Researcher: What surface of the target, the Gll0070 protein from Gloeobacterales, does this minibinder cover?

Modeller: It lies across several strands, the neighbouring loops and a short helical stretch, a surface that mixes charged and nonpolar side chains. All the structures and binding outcomes here are predicted rather than measured.

Researcher: The target sequence is: MIPSLTLNFSGGSVAVALPAAAVRSLDAEMQTLLEHLRAASAQTGKKTPRPSSEYRYSGEVFLEVFCNPNLWPSPFAARVLVTLKTSQVRLSVEVDLNQLREDIQVFLQAV

The 70-residue starting binder is: SALSREELIALLRRYFEDRERGFPGDAGAMAEYNQEWLELMSDEQLEAERARMLERLPGIHTVEDLERAL

Here is the predicted structure of the unmutated complex.
Amino acid sequence: MIPSLTLNFSGGSVAVALPAAAVRSLDAEMQTLLEHLRAASAQTGKKTPRPSSEYRYSGEVFLEVFCNPNLWPSPFAARVLVTLKTSQVRLSVEVDLNQLREDIQVFLQAV
Amino acid sequence: SALSREELIALLRRYFEDRERGFPGDAGAMAEYNQEWLELMSDEQLEAERARMLERLPGIHTVEDLERAL
């Protein structure tokens, strides 16, 4: 049985079955994003642009997670855009970064 | 057939407008904010963003290509 990642957001939740390796890669990308947001938040003076964050997984489902860290004043305010696609369904939702990181940890603790 | 810096910024601005369309904010304000931070990027940073875009959407050279692909 492939475990499910449950993504929680303001209007509800979605559960998607993903291999643990795919979720570990997502976790790593979200950690890199967090480091950019922390660095930007700690910076004084001239703005330093940070690279965008894009994660993609392609399998029976397609999962994409995107964030432009330059749009967010702090890691606590940051949100990511999640796109989930199957042959029949496309879902795009905004997810708080902190919530996503919690949801990932729940998944990783269960595998 | 390299893009000028100005053309590359316009292409990436359009790309990020699409990527960020799901956020509930004011889309026009987000587009202007994207313009500001793209203008702060070095040419090297802009090319890195273009490379990430091309991983997702191969073969895109112009805004028109991008609009057709989106």
């Amino acid at each position: 049985m492939i475990p499910s990642l449950t993504l929680n957001f303001s209007g509800g939740s979605v559960a998607v079955a993903l291999p643990a390796a795919a979720v570990r890669s997502l976790d790593a990308e979200m950690q890199t994003l967090l480091e950019h947001l922390r660095a930007a938040s700690a910076q004084t003076g001239k703005k330093t642009p940070r690279p965008s964050s894009e994660y993609r997984y392609s399998g029976e489902v397609f999962l994409e997670v995107f964030c432009n860290p330059n749009l967010w004043p702090s890691p606590f305010a940051a949100r990511v855009l999640v796109t989930l696609k199957t042959s029949q369904v496309r879902l795009s939702v905004e997810v708080d970064l902190n919530q996503l990181r919690e949801d990932i940890q729940v998944f990783l603790q269960a595998v | 057939s390299a893009l000028s810096r100005e053309e590359l910024i316009a292409l990436l601005r359009r790309y990020f407008e699409d990527r960020e369309r799901g956020f509930p904010g004011d889309a026009g304000a987000m587009a202007e904010y994207n313009q500001e931070w793209l203008e702060l990027m070095s040419d090297e940073q802009l090319e890195a963003e273009r490379a990430r875009m091309l991983e997702r959407l191969p073969g895109i050279h112009t805004v028109e290509d991008l609009e057709r692909a989106l």

If binder arginine 19 were changed to leucine, would binding suffer?

Modeller: Yes, binding is predicted to suffer. Arg19, in the first helix, forms a salt bridge with target Glu64 and rests against target Phe66. Leucine cannot supply that charge, and the mutant has no reliably predicted binding position.

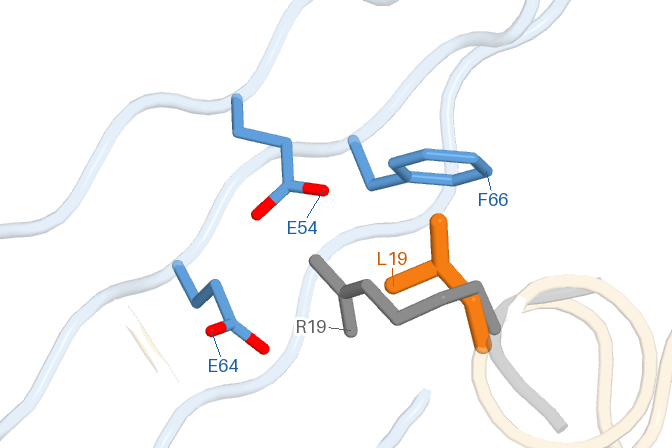
Arginine 19 to leucine is overlaid on the earlier pose, with the old side chain gray, the new one orange, and target Glu54, Glu64 and Phe66 blue. Each close-up shows one of several predicted models, with close polar atoms joined by dashes; the text counts only contacts that most of the models share.

Researcher: Would you expect arginine 19 to glycine to help the binder engage?

Modeller: No, it should hinder engagement. Without a side chain, glycine can neither pair with target Glu64 nor cover Phe66, and it may also loosen the helix. The binder's placement becomes uncertain.

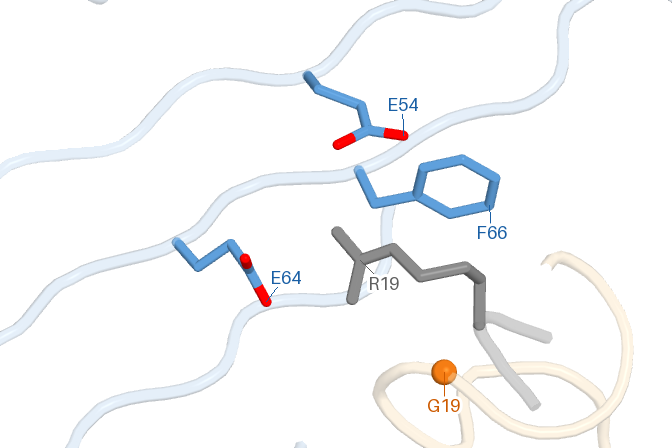
Arginine 19 to glycine is overlaid on the earlier pose beside target Glu54, Glu64 and Phe66.

Researcher: I'm worried glutamate 49 to leucine might wreck binding. Should I be?

Modeller: Yes, binding is predicted to worsen. Glu49, in the binder's third helix, hydrogen-bonds to the backbone and side chain of target Ser52. Leucine's side chain cannot, which may be why no convincing complex emerges.

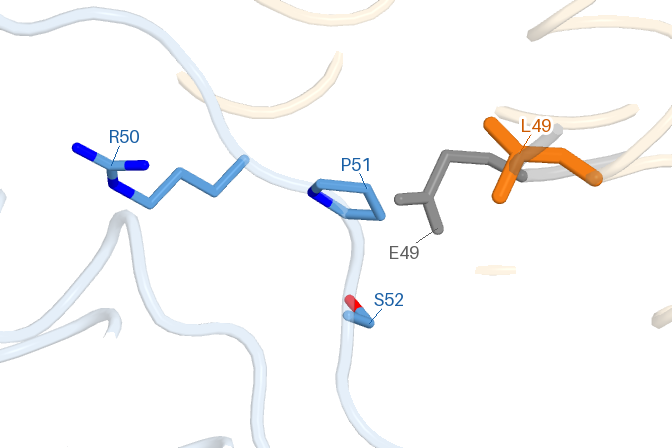
Glutamate 49 to leucine appears with target Arg50, Pro51 and Ser52.

Researcher: Does binder arginine 56 to threonine reduce the hold on the target?

Modeller: Yes, the predicted hold is reduced. This third-helix arginine lies against the target's own Arg56 and forms a salt bridge with target Glu64. Short, neutral threonine probably replaces neither contact, and the mutant has no dependable placement.

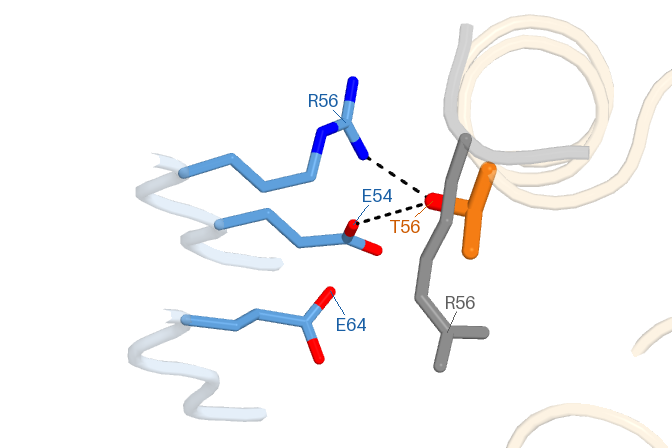
Arginine 56 to threonine appears with target Glu54, Arg56 and Glu64.

Researcher: Is binding enhanced by leucine 54 to glutamine?

Modeller: No, predicted binding is essentially unaltered. Neither residue makes a lasting target contact from this third-helix position. The starting design remains the current lead.

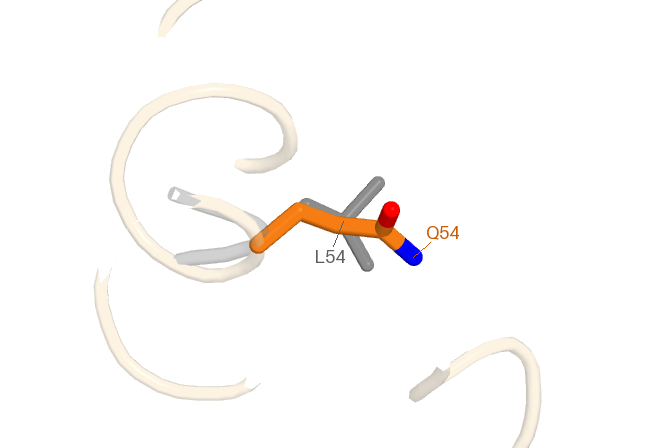
Leucine 54 to glutamine appears with no target residue close enough to draw.

Researcher: If we changed arginine 19 to glutamate, would binding suffer?

Modeller: Yes, it is expected to suffer. A negative charge replaces the positive partner of target Glu64. Repulsion is plausible, though the modelled complex is too uncertain to show it.

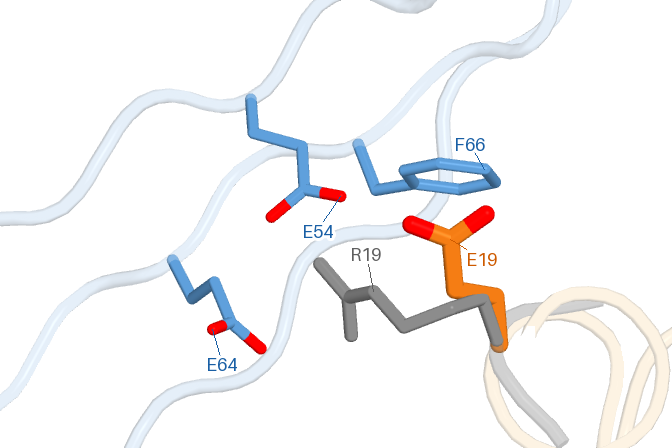
Arginine 19 to glutamate is overlaid on the earlier pose beside target Glu54, Glu64 and Phe66.

Researcher: Would you expect binder arginine 56 to phenylalanine to help?

Modeller: No, it should hinder engagement. A ring could in principle lie against target Arg56, but it cannot form the salt bridge to Glu64, and no clear binding position emerges. With threonine also worse, charge seems to matter more than bulk.

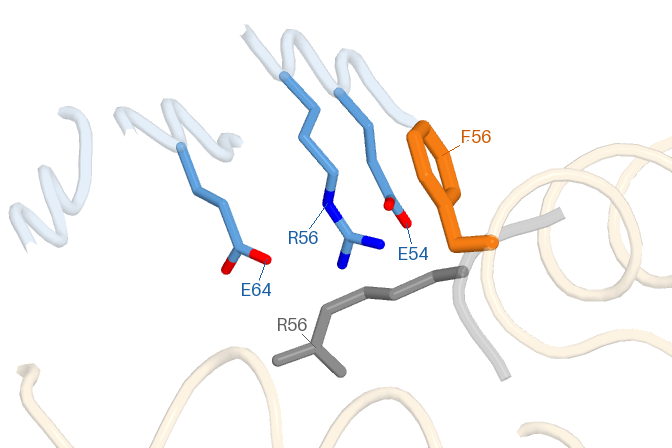
Arginine 56 to phenylalanine appears with target Glu54, Arg56 and Glu64.

Researcher: Should I worry about arginine 19 to tyrosine?

Modeller: Yes, binding is predicted to worsen. Tyrosine might suit target Phe66, but it gives up the salt bridge to Glu64, and the binder's position is unresolved. Leucine, glycine, glutamate and tyrosine all lack the positive charge this site appears to need.

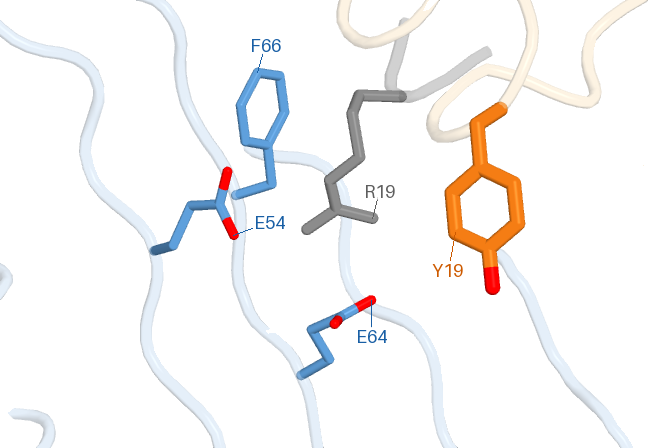
Arginine 19 to tyrosine is overlaid on the earlier pose beside target Glu54, Glu64 and Phe66.

Researcher: Does glutamate 49 to arginine loosen the binder's hold?

Modeller: Yes, the computed hold is weaker, with no trustworthy placement. Glutamate accepts hydrogen bonds at target Ser52, whereas arginine is a longer, positively charged donor. Together with leucine's result, this suggests an acceptor belongs here.

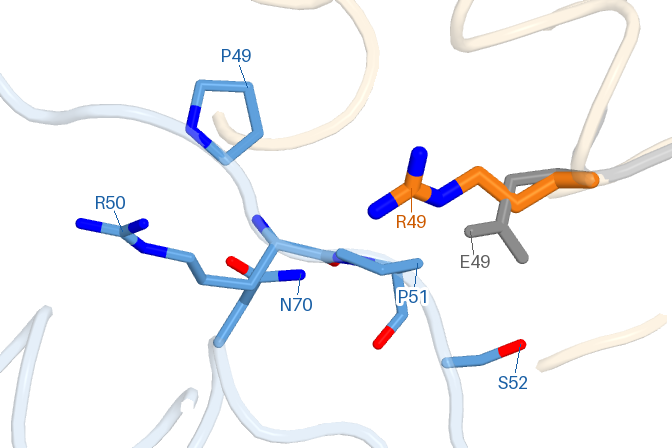
Glutamate 49 to arginine is overlaid on the earlier pose beside target Pro49, Arg50, Pro51, Ser52 and Asn70.

Researcher: Is binding enhanced by arginine 52 to lysine?

Modeller: Yes, predicted binding is enhanced. In the binder's third helix, Arg52 only grazes target Pro51, Ser52 and Glu54. Lysine hydrogen-bonds to the backbone and side chain of target Ser52, perhaps because its compact tip fits that loop better. This mutant becomes the current lead.

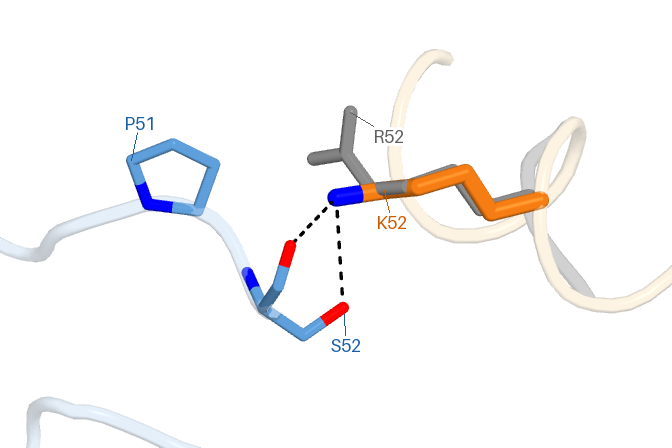
Arginine 52 to lysine appears with target Pro51 and Ser52.

Researcher: If we changed tyrosine 33 to leucine, would binding suffer?

Modeller: No, it is actually predicted to improve. In the current lead, second-helix Tyr33 only brushes target Leu71, whereas leucine nestles against it. That nonpolar fit seems to outweigh binder Met30 losing its own contact with Leu71. The substitution is kept alongside Lys52.

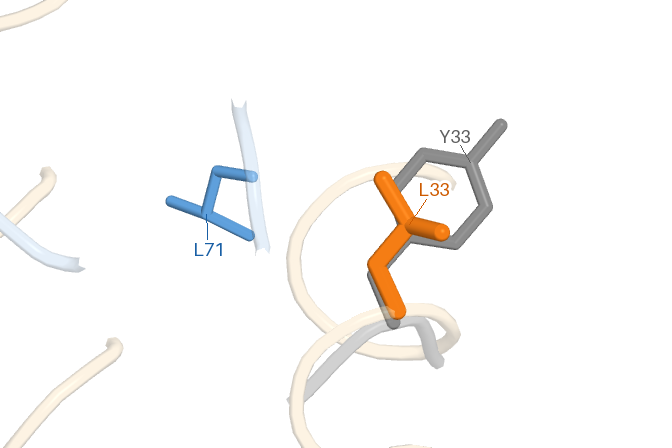
Tyrosine 33 to leucine appears with target Leu71.

Researcher: Would you expect lysine 52 to glycine to help engagement?

Modeller: No, it should hinder it. The hydrogen bonds to target Ser52 vanish, leaving glancing contact with target Glu54 and Arg56. Farther off, binder Phe23 gains contact with target Leu71 but loses Arg79, Val80 and Leu81, so the cost may extend beyond the substituted site.

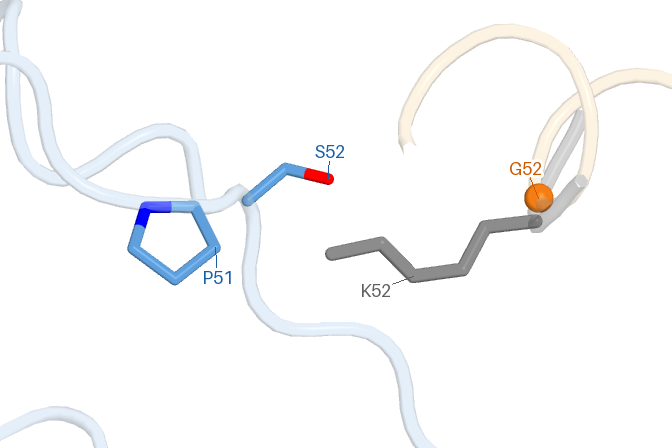
Lysine 52 to glycine appears with target Pro51 and Ser52.

Researcher: I'm worried about glutamate 20 to asparagine. Should I be?

Modeller: Yes, modelled binding worsens. First-helix Glu20 lies against target Phe66 and Leu71 and hydrogen-bonds to Asn68. Asparagine keeps only the Leu71 contact, perhaps for lack of reach. The backbone of binder Gly22 gains a hydrogen bond to target Glu94, but binder Phe23 again leaves target Arg79, Val80 and Leu81.

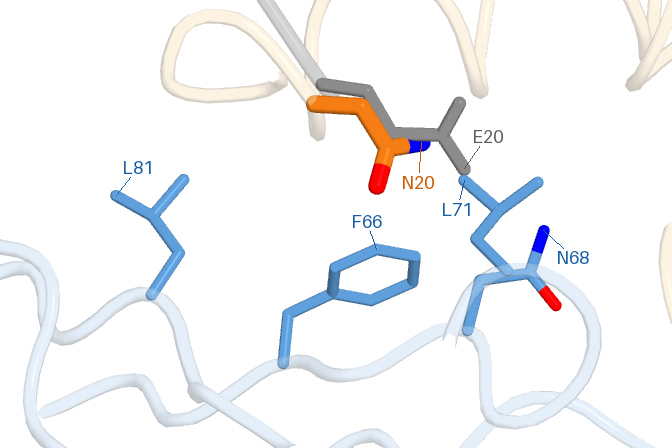
Glutamate 20 to asparagine appears with target Phe66, Asn68, Leu71 and Leu81.

Researcher: Does proline 24 to serine reduce the hold?

Modeller: No, the predicted hold becomes firmer. Pro24, in the loop after the binder's first helix, simply rests against target Glu94. Serine has a hydroxyl and a backbone NH, which proline lacks, and both hydrogen-bond to that glutamate. Binder Phe23 also gains contact with target Phe66, and binder Met30 returns to target Leu71. Ser24 joins the current lead.

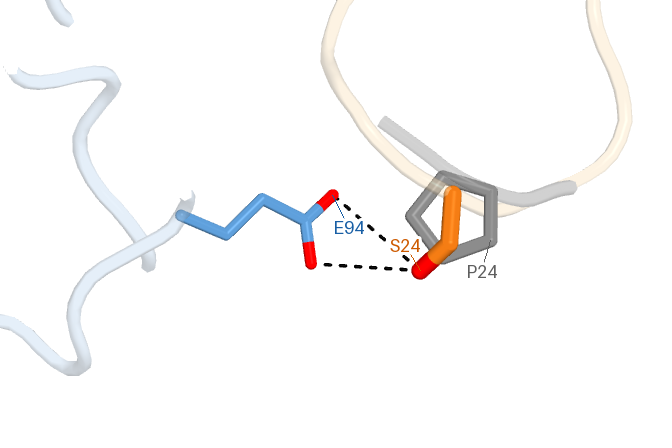
Proline 24 to serine appears with target Glu94.

Researcher: Is binding enhanced by methionine 41 to leucine?

Modeller: No, it is predicted to diminish. From the loop after the binder's second helix, both residues sit against target Pro49, so the contacts do not explain the loss.

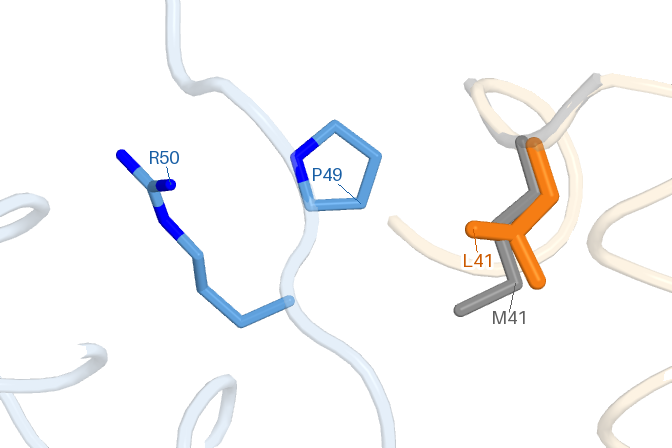
Methionine 41 to leucine appears with target Pro49 and Arg50.

Researcher: If we changed phenylalanine 23 to histidine, would binding suffer?

Modeller: No, computed binding actually improves. In the binder's loop, Phe23 touches target Phe66, Trp72, Arg79, Val80, Leu81 and Glu94. Histidine gives up Phe66 and Val80, keeps the rest and adds a hydrogen bond to Glu94. Binder Ser24 gains a hydrogen bond to target Arg79, while binder Glu20 loses contact with target Phe66. A smaller, polar ring seems to suit this partly charged patch, and His23 is carried forward.

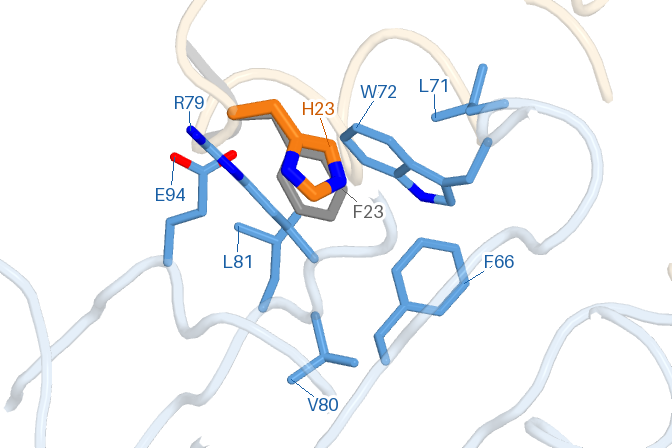
Phenylalanine 23 to histidine appears with target Phe66, Leu71, Trp72, Arg79, Val80, Leu81 and Glu94.

Researcher: Would you expect methionine 41 to isoleucine to help?

Modeller: No, predicted engagement seems unaffected. Isoleucine keeps the contact with target Pro49, although target Lys47 loses its salt bridge to binder Glu36 and its contact with binder Leu40. Why isoleucine is tolerated when leucine is not remains unclear. The current lead keeps Met41.

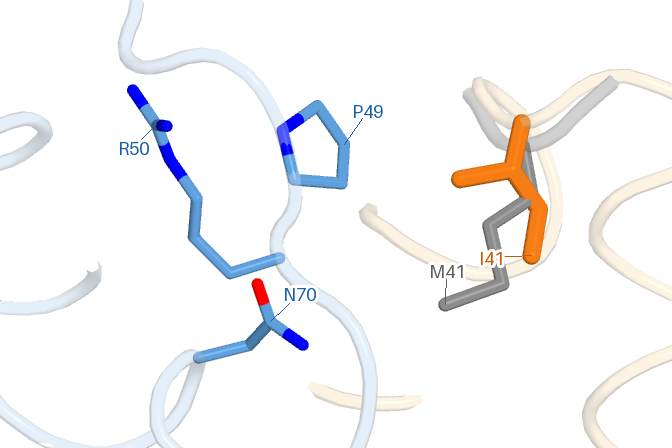
Methionine 41 to isoleucine appears with target Pro49, Arg50 and Asn70.

Researcher: Should I worry that leucine 40 to isoleucine might wreck binding?

Modeller: No, it seems to leave predicted binding alone. At the end of the second helix, either isomer lies against target Lys47 and Pro49, presumably offering similar nonpolar surface. Leu40 stays.

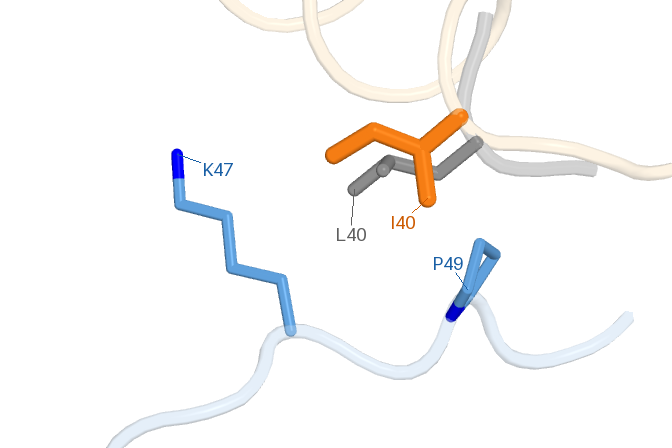
Leucine 40 to isoleucine appears with target Lys47 and Pro49.

Researcher: Does histidine 23 to tryptophan reduce the hold?

Modeller: Yes, the predicted hold is greatly reduced. Tryptophan still touches target Trp72, Leu81 and Glu94 and reaches Phe66, but loses the Arg79 contact and the hydrogen bond to Glu94. Binder Met30 also parts from target Leu71. The larger ring may be unable to sit where it could make histidine's polar contact.

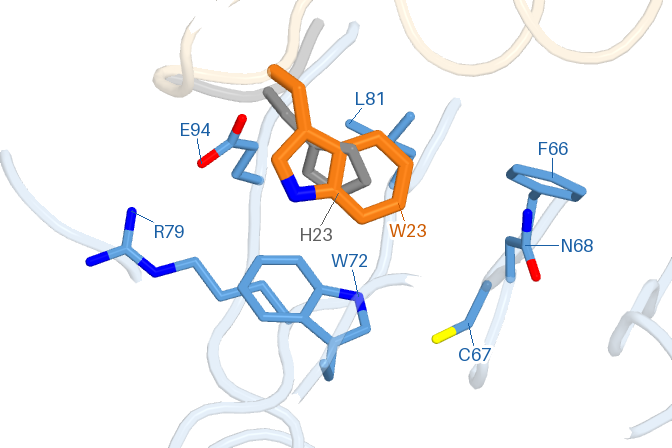
Histidine 23 to tryptophan appears with target Phe66, Cys67, Asn68, Trp72, Arg79, Leu81 and Glu94.

Researcher: Which design is best overall?

Modeller: The one combining arginine 52 to lysine, tyrosine 33 to leucine, proline 24 to serine and phenylalanine 23 to histidine. It is predicted to bind far better than the start, with a confidently modelled interface.

Its sequence is: SALSREELIALLRRYFEDRERGHSGDAGAMAELNQEWLELMSDEQLEAERAKMLERLPGIHTVEDLERAL

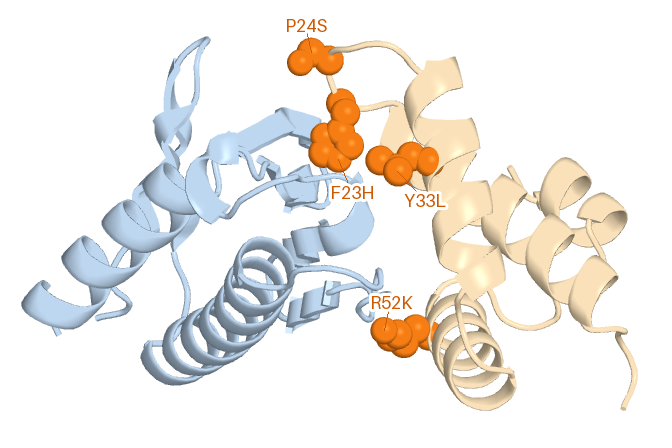
The whole final complex shows the target in pale blue and the binder in pale orange, with side chains that differ from the start as orange spheres.

Researcher: What does this target want from a binder?

Modeller: The predictions favor arginines at binder positions 19 and 56 to pair with target Glu64, and binder Glu49 and Lys52 to hydrogen-bond with target Ser52. They favor a compact polar ring at 23 and serine at 24 facing target Arg79 and Glu94, glutamate at 20 reaching target Asn68, and leucine at 33 against target Leu71. Near target Pro49, leucine or isoleucine serves at 40, and methionine or isoleucine at 41. Binder Phe16, Asn34, Trp37 and Glu55 also sit in the modelled interface, though no mutant tests them.

The predictions argue against removing the positive charge at 19 or 56, replacing the glutamate at 20 or 49, and placing glycine at 52, leucine at 41 or, especially, tryptophan at 23.